# Side-chain edits in a minibinder against a taro cystatin

The target was the cystatin domain-containing protein of *Colocasia esculenta*.

Target sequence: MRNQDGQGECDDYPITTQKTTSRMSLSDDERDVDSYTRTDDVSDTRIDEVAKFAVAAYNRQTGKALVFIRVVRSEHQVLPRGVNYKLVVEAATPAGVTNVYKAVVHEEERKLTFVSFVPVL

Starting binder sequence: MSSSKKKKQLIKEVKQLIQEIIDVLEQQGNDNESLIAALKELLKNVKKIEKESESESSSEDENQIEYLKKAKETLEFLLQELKQQQQ

Co-folded model of the target and the binder:
């Protein structure tokens, strides 16, 4: 019984049924870094906290004063040691102009670590 | 509480937060000049909003209130992180 479904081109192996392996897993060596699951709960208090953390870290690293406005989209990826968040965030400049950004944040043991924050064009 | 009163309270809180954060950054003596300059630009925008609200009844009040709430939240988070780093 298999439910491996070509989630990645890295599944080049079990041809035709057979053996072995049961439920299909993704590639066993390469983590699929894009195996994020969407959440429809973009107003979740935790997700807002992650987004505010990302904005604050970006502000400190780049000398900016963006204002967090809202999370437009949230995805997360459960990892052996934590969770990665991939967010689409609206943030405003000091003059009040709202732009859209992609943020990636890692959470491990309830600690947040900034990964990236880039404008979406 | 009326929209005008909510807006005035938020402006007061945001201005106080910005100044408190600037004071902490200056006290740390770190190389925070760019962040301080950006916060001063934000303060200038908040003061502009304050001045405009005194002379206009505006359909922009709800948009400005929402912005000020988000600014407050953003600044509270930053201040909390800075104080934790001082420990």

Every structure and binding outcome described here was predicted by computation, and none was measured.

## 1. A71->L and E73->N

Against the target, A71->L with E73->N made for a far worse predicted binder than the starting design. Both positions lay in binder helix 3. Leucine still rested on target V67, as alanine had, but binder L42 lost its contact with that valine. Asparagine gave up the salt bridge from E73 to target K52 and found no stable partner. This step could not apportion the damage, and the starting design remained the current lead.

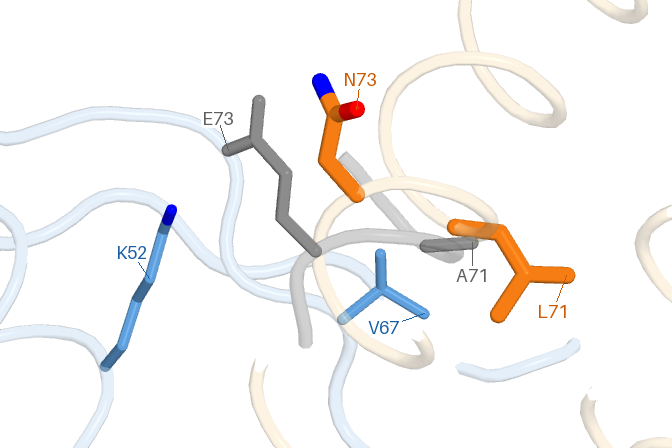
A71->L and E73->N with target K52 and V67, showing old side chains in gray, new ones in orange and target residues in blue. Dashes in these pictures mark polar contacts in a single prediction; only those that persist from model to model count as bonds in the text.

## 2. A71->L

According to the prediction, A71->L alone likely had little effect on binding. Leucine kept the contact with target V67, although binder A38, L42 and E81 lost their respective links to target A65, V67 and R60. The larger residue was tolerated but not retained. By inference, the decline in step 1 came from E73->N, alone or in combination with the leucine.

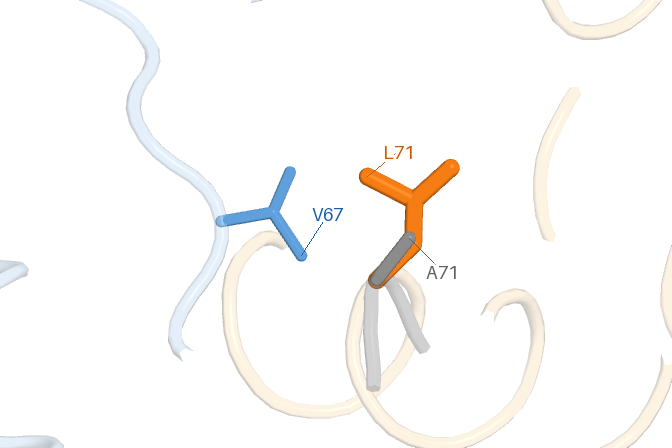
A71->L beside target V67.

## 3. K70->H

In the model, K70->H seemed to hurt binding. The lysine, in helix 3, had lain against target I69 and hydrogen-bonded to its backbone. Histidine preserved both interactions and also reached target F68, while binder Y67 lost contact with target V67. That loss may have outweighed the gain, but the contacts gave no firm explanation.

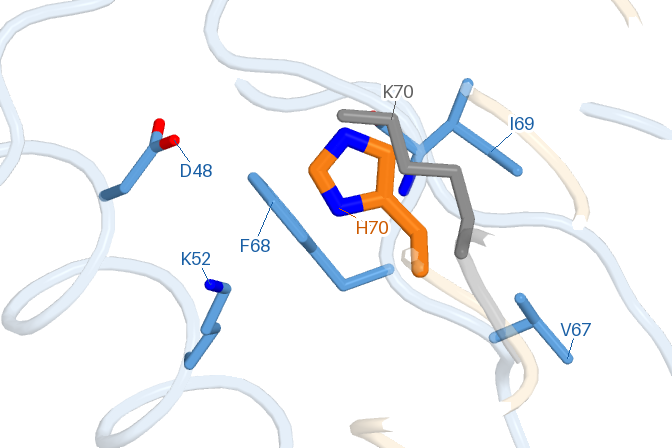
K70->H near target V67, F68 and I69.

## 4. L39->I and F77->I

Predicted affinity with L39->I and F77->I showed no real departure from the current lead. At position 39 in helix 2, isoleucine met target A65 just as leucine had. In helix 3, the F77 ring had covered target K52, F53 and A56, whereas the smaller isoleucine reached only K52. Either the broader coverage mattered little or the two edits offset each other. Neither was carried forward.

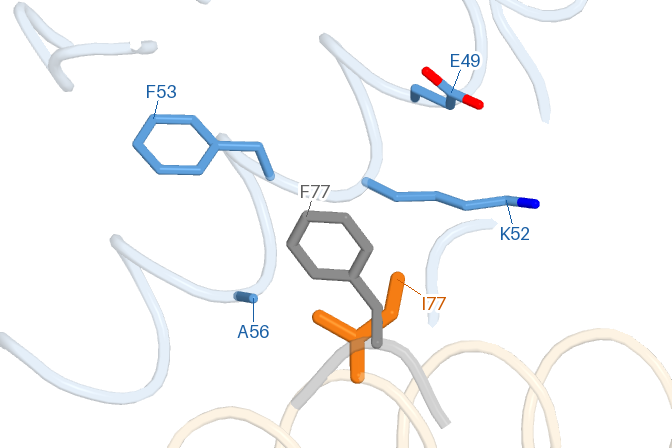
F77->I opposite target E49, K52, F53 and A56.

## 5. L42->Y

With L42->Y, the modelled binder appeared to hold the target far less tightly. Leucine, in helix 2, had sat against the nonpolar target residues V67 and P94. Tyrosine touched both and added target A65, but binder E41 lost target P94, and the salt bridge from binder E81 to target R60 disappeared. The bulky ring probably fitted this patch poorly and disturbed contacts elsewhere.

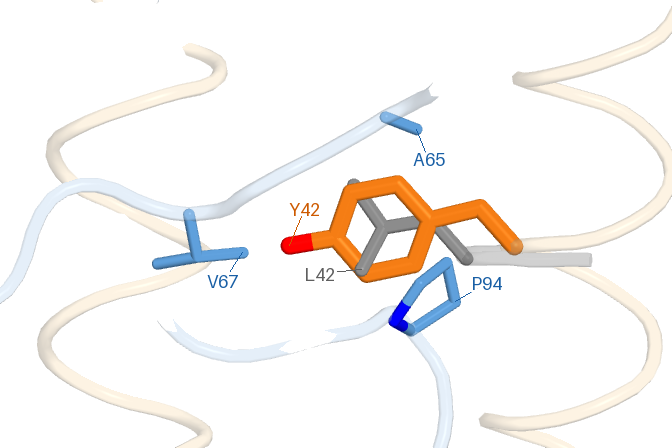
L42->Y with target A65, V67 and P94.

## 6. Y67->M and K70->R

Once Y67->M and K70->R were introduced into helix 3, the binder was predicted to bind more loosely. Tyrosine had rested on target V67 and I69, which methionine only grazed. Arginine kept the lysine's interactions with target I69, added target F68 and formed a salt bridge with target D48, but it also brought positive charge close to target K52. Thinner packing or repulsion could have been responsible, and the pair was discarded.

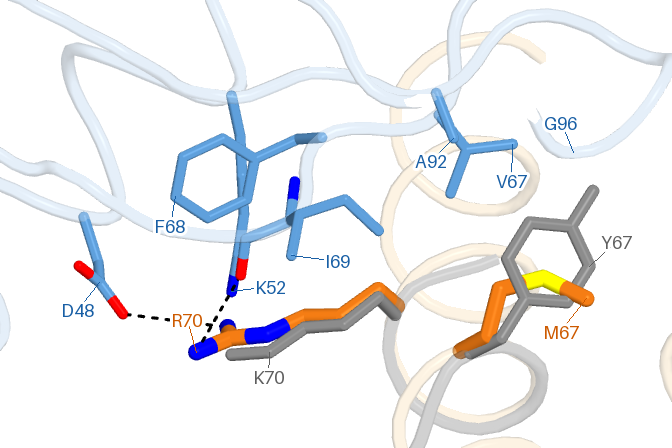
Y67->M and K70->R among target D48, K52, V67, F68 and I69.

## 7. E73->S

E73->S made for a better predicted binder against the target. Glutamate had lain along target K52 and formed a salt bridge with it, and serine replaced these interactions with a hydrogen bond to the same lysine. A short hydroxyl side chain may have engaged K52 at a lower cost in flexibility and desolvation, whereas the asparagine of step 1 had not engaged it stably at all. This variant became the current lead.

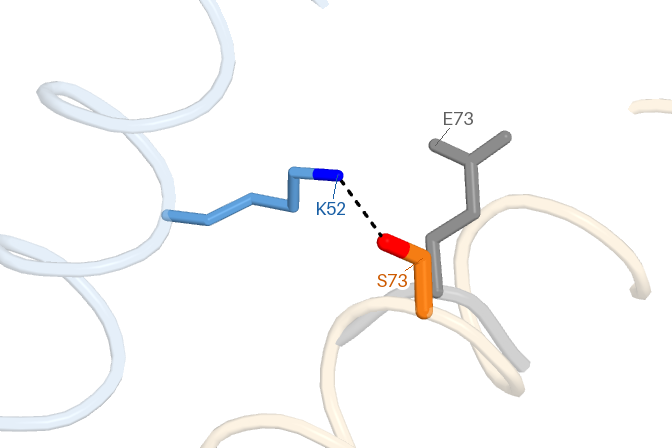
E73->S beside target K52.

## 8. L39->I

From what the model indicated, L39->I likely diminished binding. Both isomers touched target A65, and binder Q85 gained a contact with target R60, so the contacts did not explain the decline. Beta-branched isoleucine may have suited helix 2 less well, a cost possibly masked in step 4 by the different residues at binder positions 73 and 77. Leucine was retained.

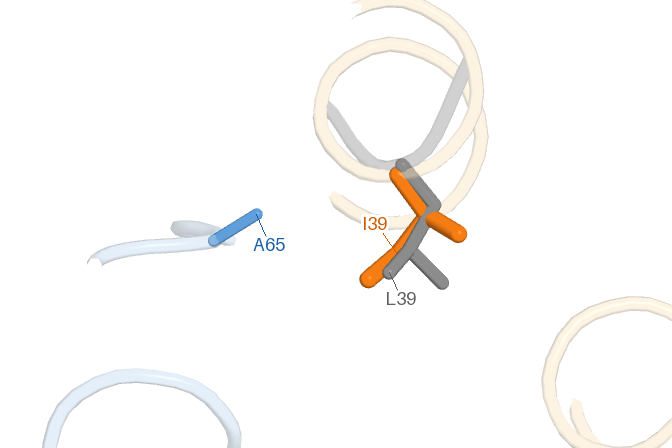
L39->I next to target A65.

## 9. L42->I and S53->L

Together, L42->I and S53->L seemed to hurt predicted binding severely. Isoleucine kept target V67 but exchanged target P94 for A65. Binder A38 lost target K64 and binder E81 lost its salt bridge, although binder Y67 gained target A92. Position 53, further along helix 2, had no lasting contact with the target before or after. Suspicion therefore fell on position 42, though this step did not isolate it.

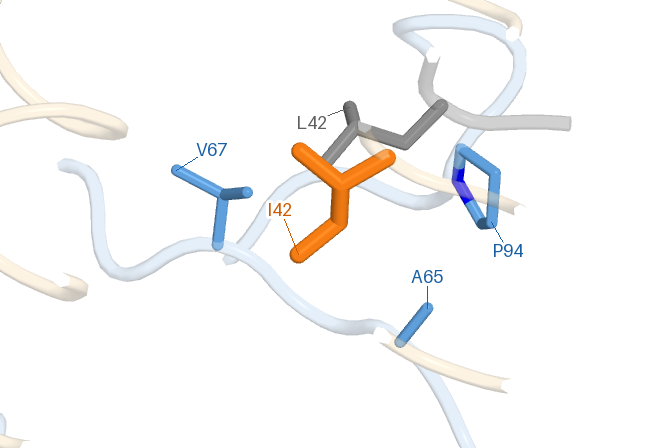
L42->I with target A65, V67 and P94.

## 10. L42->I and K70->A

Computed affinity with L42->I and K70->A declined steeply from the current lead. This time isoleucine touched target A65 and P94 and let go of V67. Alanine stayed against target I69 but lacked the lysine's hydrogen bond to its backbone. Binder A38 again lost target K64. A new salt bridge from binder E66 to target R70 and a contact between binder Y67 and target A92 evidently did not compensate.

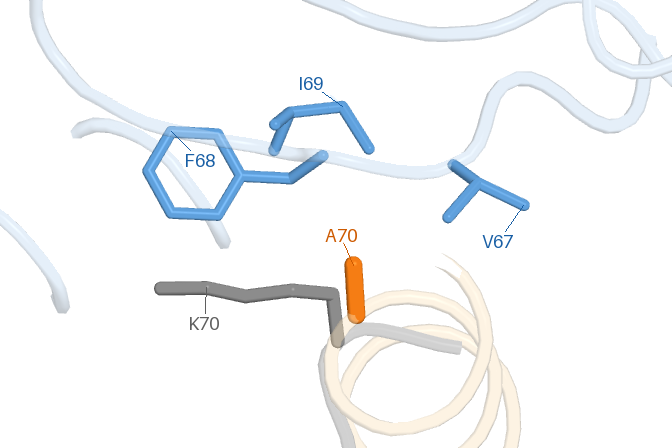
K70->A near target V67, F68 and I69.

## 11. L35->P and L42->M

With L35->P and L42->M in helix 2, the binder appeared in the prediction to bind less tightly. Proline kept the contact with target G63, and methionine added target A65 to V67 and P94. Binder Y67 gained target A92, but binder A38 lost target K64, and binder S73 and F77 both lost target K52. Proline can distort a helix, and methionine is longer and more flexible than leucine, so either might have altered the fit.

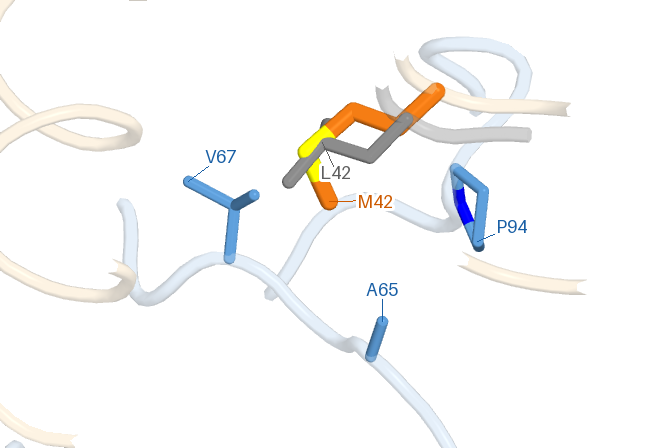
L42->M against target A65, V67 and P94.

## 12. L42->I and K70->R

Once it carried L42->I and K70->R, the binder was expected to bind much more loosely. Isoleucine lost both of leucine's partners, target V67 and P94, and touched only target A65. Arginine reproduced the lysine's packing and backbone hydrogen bond at target I69. The altered contacts again pointed toward position 42, and the current lead stood.

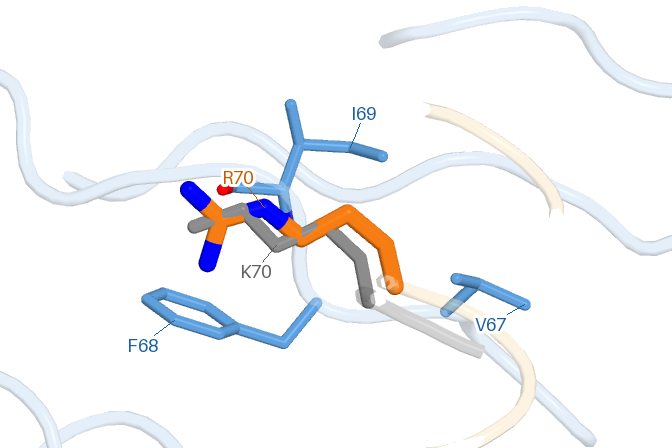
K70->R alongside target V67, F68 and I69.

## 13. K70->A

The model suggested that K70->A alone likely had no appreciable effect on binding. Alanine remained in contact with target I69 without the backbone hydrogen bond, so that bond seemed dispensable. Histidine had kept it in step 3 and still fared worse. The result also implied that the decline in step 10 depended on L42->I. Lysine stayed in the current lead.

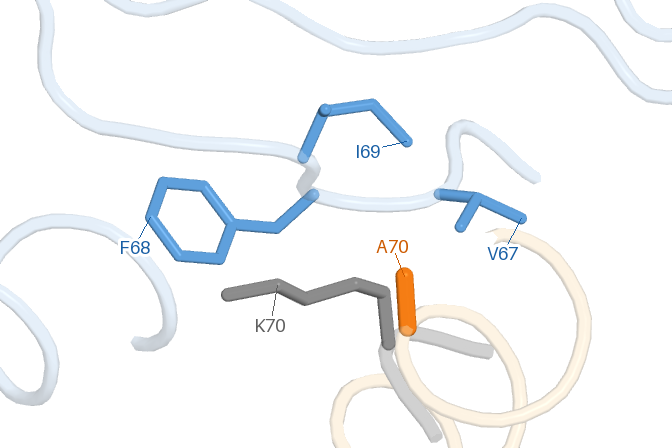
K70->A with target V67, F68 and I69.

## 14. K70->M and E81->K

The pair K70->M and E81->K seemed to hurt modelled binding greatly. The binder adopted a different pose, in which methionine lay against target Y58, Y101, F117, V118 and P119 instead of I69. Position 81 in helix 3 lost its salt bridge to target R60 and found no regular partner. Repulsion between the new lysine and that arginine may have disfavored the original pose, but neither edit was tested alone.

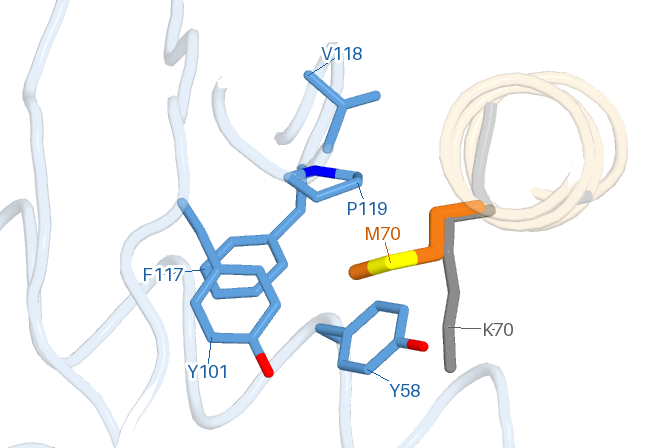
K70->M with target Y58, Y101, F117, V118 and P119, the old binder superimposed on the new pose.

## 15. A38->S and E81->Q

Against the target, A38->S with E81->Q made for a better binder in the prediction. In helix 2, serine kept alanine's contacts with target K64 and A65 and added a hydrogen bond to the backbone of target G63. Glutamine surrendered the salt bridge and merely brushed target F53 and R60, while binder L35 gained contact with R60. A small hydroxyl plausibly suited the exposed backbone of this target loop, although the credit could not be divided. Both edits joined E73->S in the current lead.

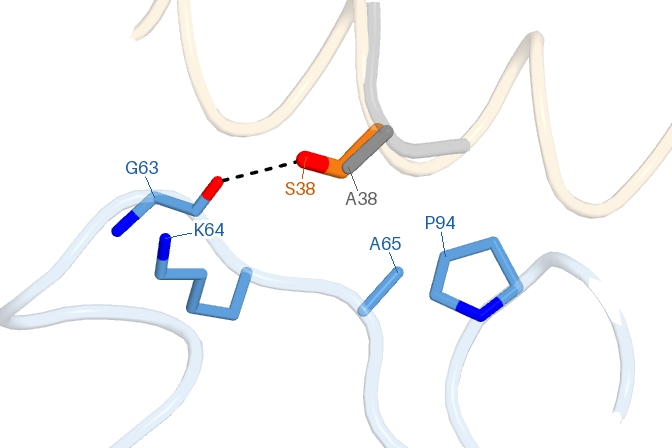
A38->S beside target G63, K64, A65 and P94.

## 16. L42->I

Predicted affinity with L42->I alone fell far below that of the current lead. Isoleucine kept target V67 and traded target P94 for A65. Binder S34 lost its hydrogen bond to the backbone of target G63, and binder L35 and L78 lost target R60, although binder Y67 gained target A92. Moving the side chain's branch point toward the backbone apparently unsettled both helices, which could also account for steps 9, 10 and 12.

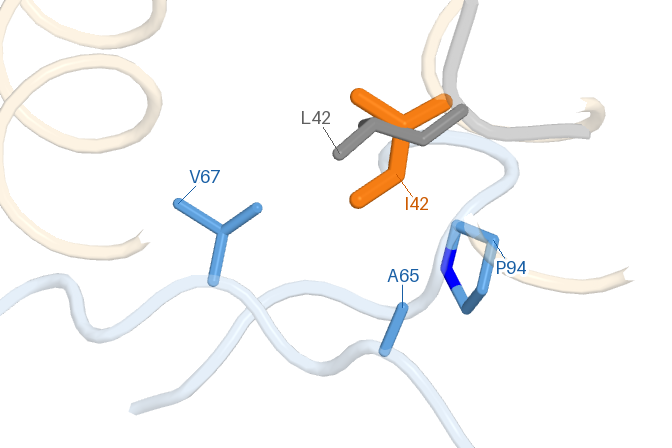
L42->I facing target A65, V67 and P94.

## 17. A37->G

Once A37->G was introduced, the binder was predicted to bind much as before. Neither alanine nor glycine made a persistent contact with the target from this position in helix 2, which probably explained the indifference. The edit was not kept.

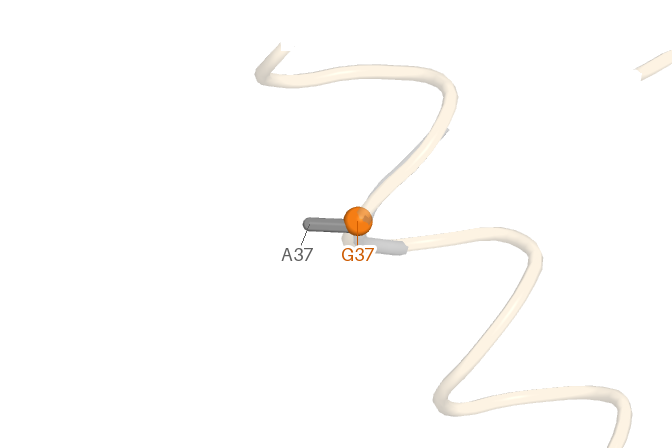
A37->G, with no target residue close enough to be drawn.

## The final design and what the predictions favored

The best design came from step 15 and carried A38->S, E73->S and E81->Q. It was predicted to bind far better than the starting design, and its interface was modelled with confidence.

Final binder sequence: MSSSKKKKQLIKEVKQLIQEIIDVLEQQGNDNESLIASLKELLKNVKKIEKESESESSSEDENQIEYLKKAKSTLEFLLQQLKQQQQ

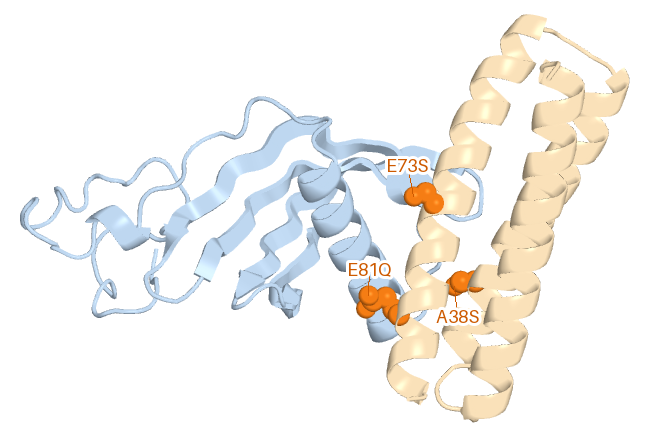
The final complex, with the target in pale blue, the binder in pale orange and side chains that differ from the start as orange spheres.

The predictions favored a binder that laid helix 2 along the target's G63 to A65 and P94 loops, and helix 3 across the V67 to I69 strand and the helix bearing K52 and R60. The clearest preference was for leucine at binder position 42, against target V67 and P94. Isoleucine and tyrosine were strongly disfavored there, and methionine fared worse when paired with proline at 35. Leucine was also preferred at binder position 39, against target A65. Binder N45 and T74 hydrogen-bonded to the target backbone but were never varied.

Around this nonpolar core, the predictions favored neutral polar side chains: serine at 73 toward target K52, and serine at 38 toward target G63 in combination with glutamine at 81 near target R60. Salt bridges were not required. Binder position 70 accepted lysine or alanine, and position 71 accepted alanine or leucine. The predictions argued against histidine at 70 and, from paired edits only, against asparagine at 73, methionine at 67 and a positive charge at 81.